Q: The target is a bacterial DUF3253 domain-containing protein, possibly just one domain of it: MKPSRRQIERTLLALAAERGSDKTFCPSEAARRLAPHAWRECMPQIRGAAIRLVAAGKLRCAQRGREVDPTDARGPLRFSIPLP

The starting binder is a nanobody, numbered sequentially along its chain: QVQLQESGGGLVQAGGSLRLSCAASGGTFSIRAMAWFRQAPGKAREFAAGINWRDGGTDYEDSVKGRFTISRDNAKNTMYLQMNSLKPEDTAVYYCAATGAYIGSRLSKPEKYAYWGKGTQVTVSS

Modelled complex:
Amino acid sequence: MKPSRRQIERTLLALAAERGSDKTFCPSEAARRLAPHAWRECMPQIRGAAIRLVAAGKLRCAQRGREVDPTDARGPLRFSIPLP
Amino acid sequence: QVQLQESGGGLVQAGGSLRLSCAASGGTFSIRAMAWFRQAPGKAREFAAGINWRDGGTDYEDSVKGRFTISRDNAKNTMYLQMNSLKPEDTAVYYCAATGAYIGSRLSKPEKYAYWGKGTQVTVSS
Repeated sequence: MKPSRRQIERTLLALAAERGSDKTFCPSEAARRLAPHAWRECMPQIRGAAIRLVAAGKLRCAQRGREVDPTDARGPLRFSIPLP
Repeated sequence: QVQLQESGGGLVQAGGSLRLSCAASGGTFSIRAMAWFRQAPGKAREFAAGINWRDGGTDYEDSVKGRFTISRDNAKNTMYLQMNSLKPEDTAVYYCAATGAYIGSRLSKPEKYAYWGKGTQVTVSS
């Protein structure tokens, strides 16, 4: 069972809005919300959707407190609402 | 949403020049990079040139290096591609692309770009 691309995007954007400009979230939080019993299986789709939203300017991506290009970064990523 | 409009394509003889423009509009303040991609008939779309919107740094595909020059005008939200010494193999539809993502590496990956123009045809006759 796979969440749709639109469900994933909506959830990612909702998490960003809930956290505001001062906080971040990890993609597993979206995965757990969408598919609590199978969230690991959703991680590639969630990460892909988040990366696409960053490219669209709808999310910001950081790693260890520094903004990164999520298409090049390895390891844990954090997302947030874009800076004004 | 960001909208991209290309212009400046056309027919030119080998050795000639064209200048392409791509105007960005509609919520454009999130743009971090723009690029030109091209697609020849029967071929995959390929990177031609890109420009980092923040610092003006550029990247070029090897086959166009020295002949094409990418530039920008931040005040007009417009990117340009000056194409000199054109060859028949430059014949393609040229697409403008833009990304809101922070750029930490090469500009050539099409998956970095969320916004795409409809393309402008460049035809180089021999």

Where do they meet?

A: At a target helix running through I51 to A56, and at loop residues G57, K58 and E67 to D72. The binder's CDR3 supplies most contacts, while its R32, in CDR1, forms a salt bridge with target E67. Structures and binding changes here all come from prediction, with nothing measured in a lab. Every edit is to the binder.

Q: Quick check on the first trial, G100D/G104D in CDR3: gain, loss or wash?

A: A large predicted loss. G100 makes a backbone hydrogen bond with target A55, and G104 grazes target D69. The variant has no reliable pose. Crowding or repulsion from the acidic loop could be responsible.

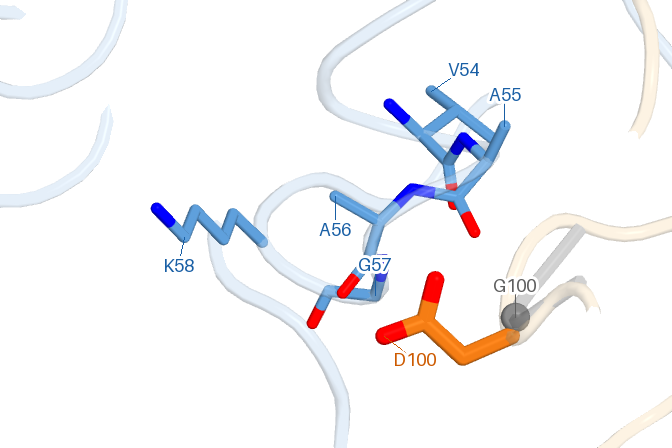
G100D laid onto the earlier pose near target V54 to K58, with the old side chain gray, the new orange and target residues blue. Each close-up shows one of several predicted models, with close polar atoms joined by dashes; the text follows the consensus of the predictions, so the two can differ.

Q: Assume Y102R/A114I were introduced, both in CDR3. Is binding predicted to drop?

A: Yes. Y102 rests against target E67, V68 and D69, and A114 against target A55 and A56. With both replaced, the placement is uncertain, and neither edit can be singled out.

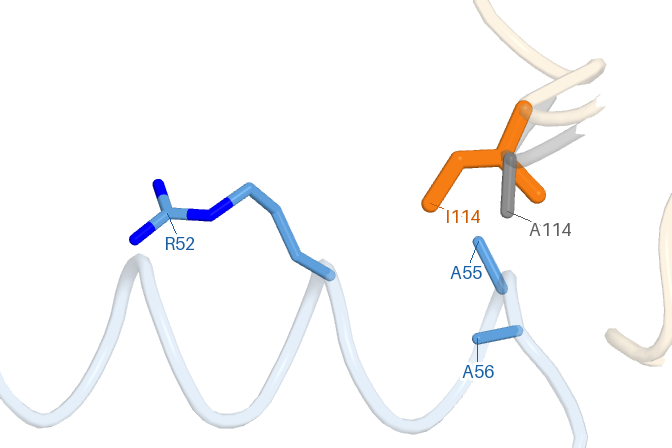
A114I beside target R52, A55 and A56.

Q: After G100S/A101R, does the binder hold the target more or less tightly?

A: Far less tightly, by prediction, with no dependable pose. G100 and A101 are small residues lying against target A55 and V54, so a hydroxyl and a long charged chain may be hard to accommodate together.

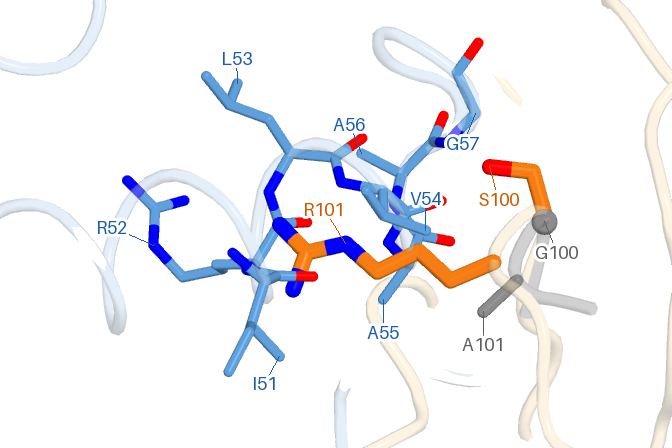
G100S/A101R laid onto the earlier pose beside target I51 to G57.

Q: R32Y/T99I: keep or toss?

A: Toss; predicted binding falls sharply and the pose is unresolved. Tyrosine cannot replace R32's salt bridge to target E67, which may matter, though T99, a CDR3 residue brushing target A55, changes too.

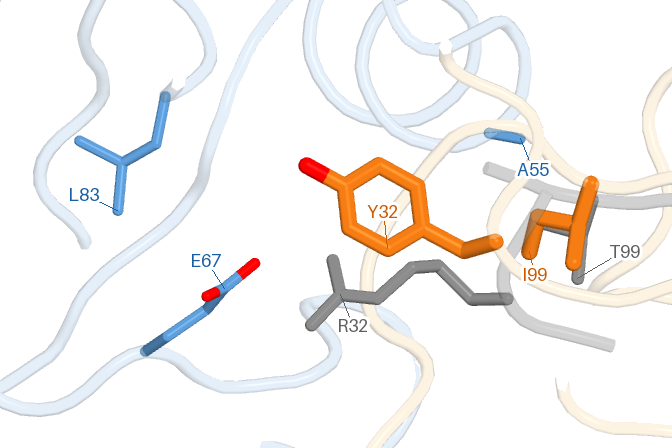
R32Y/T99I with target A55, E67 and L83.

Q: Is G100A/K109T a gain or a loss?

A: A predicted gain, making this the current lead. A100 keeps the backbone bond to target A55. T109, in CDR3, gives up lysine's salt bridge to target D72, while binder G104 gains a backbone hydrogen bond to target D69. That bridge seems dispensable, but this trial cannot divide the credit.

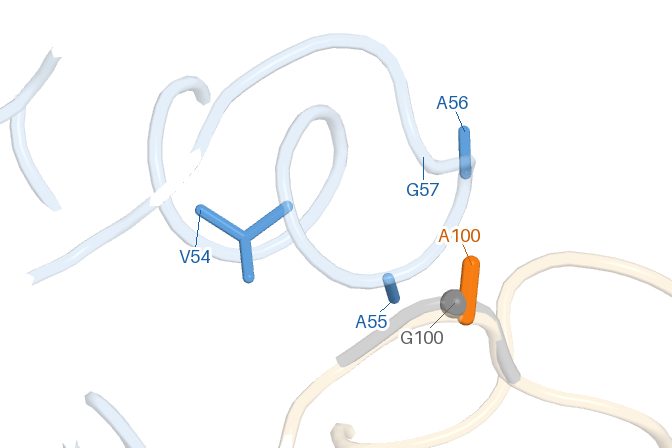
G100A beside target V54 to G57.

Q: A101Y/Y115H: gain, loss or wash?

A: A large predicted loss. Y101 still meets target V54, adds packing on R60, E67 and P70, and hydrogen-bonds to E67 and the backbones of C61 and V68. However, binder R32 loses its bridge and binder Y102 leaves target E67 and V68. In CDR3, H115 also drops tyrosine's packing and backbone bond to target A56. The new contacts apparently fail to repay those lost.

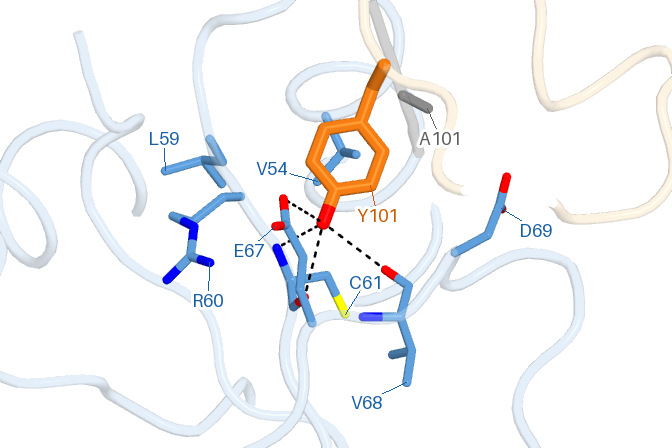
A101Y among target V54, R60, C61, E67 and V68.

Q: Assume Y102I/A114Y were introduced. Is binding predicted to drop?

A: No, it is predicted to rise, and both edits join the current lead. I102 covers target E67, V68 and D69 as tyrosine did. Y114 keeps target A55 and A56 and also reaches R52. A ring lying along the helix plausibly helps, though either edit could contribute.

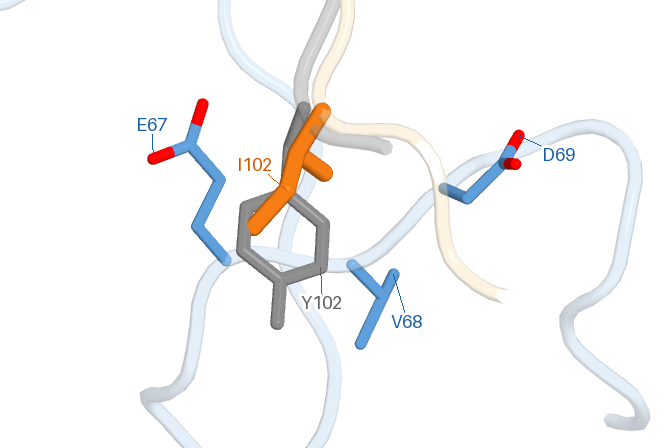
Y102I against target E67, V68 and D69.

Q: After Y114R, is binding tighter or weaker?

A: Much weaker in the prediction, with no trustworthy pose. Arginine probably misses the ring's packing on target R52, A55 and A56, and it would bring positive charge near R52.

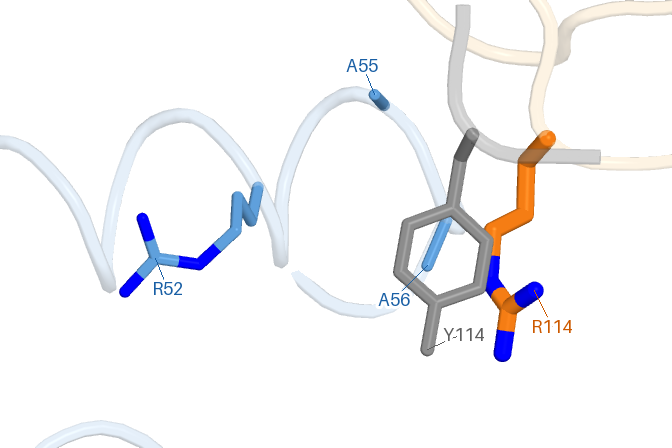
Y114R beside target R52, A55 and A56.

Q: N52L/A100S: keep or toss?

A: Toss; modelled binding is far worse and the placement unclear. Binder N52, in CDR2, has no lasting target contact, while A100 bonds to target A55. Serine at 100 now appears in two losing pairs, which is suggestive but does not isolate it.

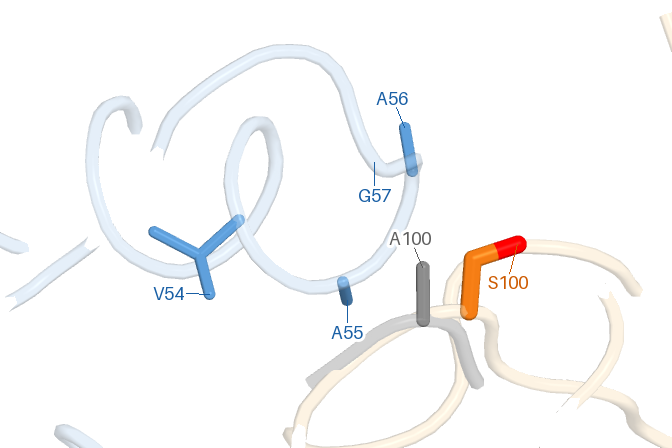
A100S beside target V54 to G57.

Q: Is I102R a gain or a loss?

A: A predicted loss. Arginine still touches target E67 and V68, but loses D69 and forms no salt bridge despite the nearby acids. This position seems to favor hydrophobic packing, which tyrosine and isoleucine both offer.

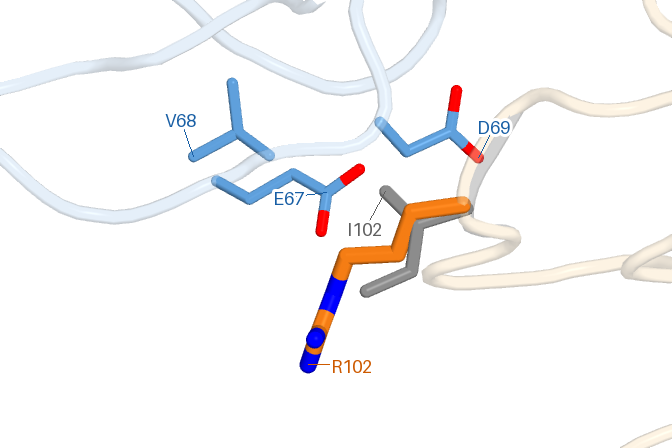
I102R against target E67, V68 and D69.

Q: A101M: gain, loss or wash?

A: A predicted gain, so M101 enters the current lead. Alanine touches target V54 and A55; methionine keeps both and extends to D69, P70 and T71, although binder I102 lets go of D69. Its flexible, nonpolar chain likely fills the space between helix and loop while sparing R32's bridge, unlike the variant carrying tyrosine here.

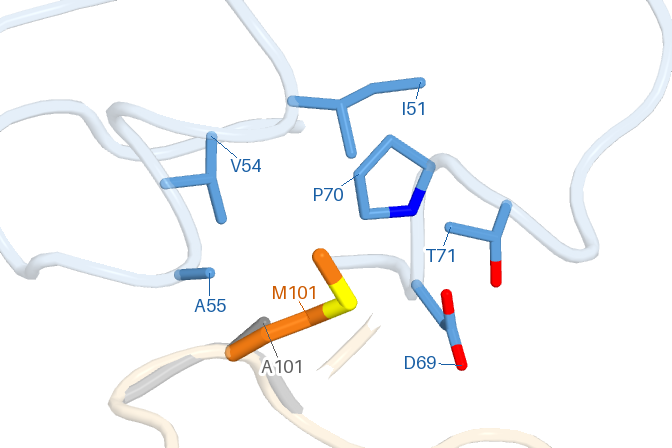
M101 from the A101M edit among target V54, A55, D69, P70 and T71.

Q: Assume Y115K were introduced. Is binding predicted to drop?

A: Yes. Tyrosine leans on target A56 and hydrogen-bonds to its backbone, whereas lysine finds no stable contact. Losing that combination probably explains the drop.

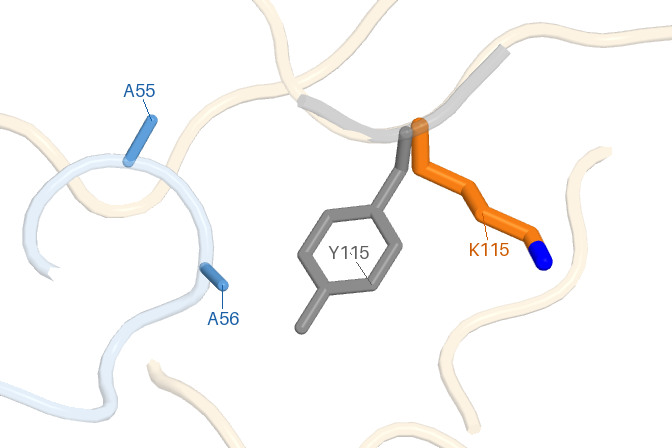
Y115K near target A55 and A56.

Q: After S105V/Y115N, is the hold tighter or weaker?

A: Predicted to be far weaker, without a credible pose. S105, in CDR3, bonds to target D72 through both backbone and side chain, and valine lacks the hydroxyl. Asparagine is probably too short to replace Y115 at target A56. Either could hurt.

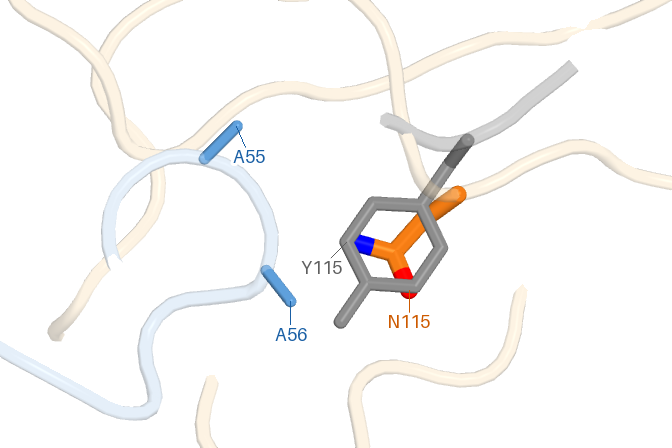
Y115N near target A55 and A56.

Q: A100W/M101Q: keep or toss?

A: Toss; expected binding falls steeply and no pose is convincing. Tryptophan may crowd the backbone bond to target A55, while glutamine makes the chain spanning target V54 and P70 polar. Their effects cannot be separated.

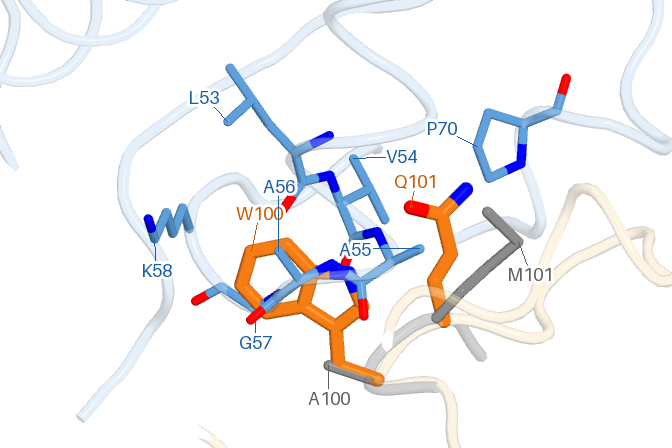
A100W/M101Q laid onto the earlier pose near target L53 to K58 and P70.

Q: Is I103Y, in CDR3, a gain or a loss?

A: A large predicted loss. Both side chains only skim target D69, but neighboring G104 loses its backbone bond to that residue. The ring may shift the binder's loop, though the contacts hardly explain so large a drop.

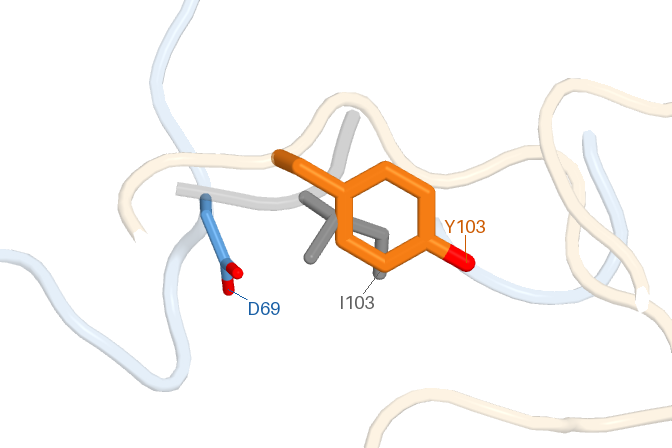
I103Y near target D69.

Q: A100G: gain, loss or wash?

A: A predicted loss. The backbone bond to target A55 survives, so the contacts offer no explanation. Alanine may steady the loop better than flexible glycine, and this reversal suggests it contributed to the earlier G100A/K109T gain.

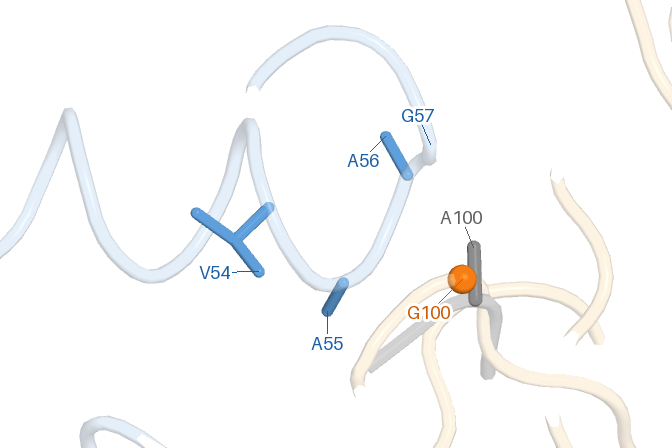
A100G beside target V54 to G57.

Q: Which design is best overall?

A: The one carrying G100A/A101M/Y102I/K109T/A114Y, with a confidently modelled interface and predicted binding far better than the start: QVQLQESGGGLVQAGGSLRLSCAASGGTFSIRAMAWFRQAPGKAREFAAGINWRDGGTDYEDSVKGRFTISRDNAKNTMYLQMNSLKPEDTAVYYCAATAMIIGSRLSTPEKYYYWGKGTQVTVSS

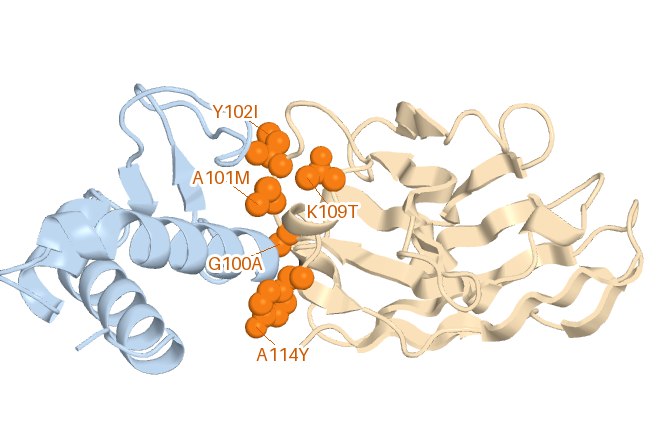
The final complex, with the target pale blue, the binder pale orange and side chains that differ from the start as orange spheres.

Q: What does this target want from a binder?

A: Along the target helix, the predictions favor alanine at binder position 100, bonding by its backbone to A55, and tyrosines at 114 and 115 covering R52, A55 and A56. They favor methionine at binder 101 to span helix and loop, and a hydrophobic residue such as isoleucine at 102 against target E67 and V68.

At the acidic loop, the favored design keeps binder R32 paired with target E67, and binder K112 with target D69 and D72. Binder G104 and S105 add hydrogen bonds to D69 and D72, respectively.

The predictions disfavor arginine at 102 or 114, lysine at 115, tyrosine at 103 and glycine at 100. Anything larger than alanine at 100 looks risky too, though that evidence comes only from paired edits.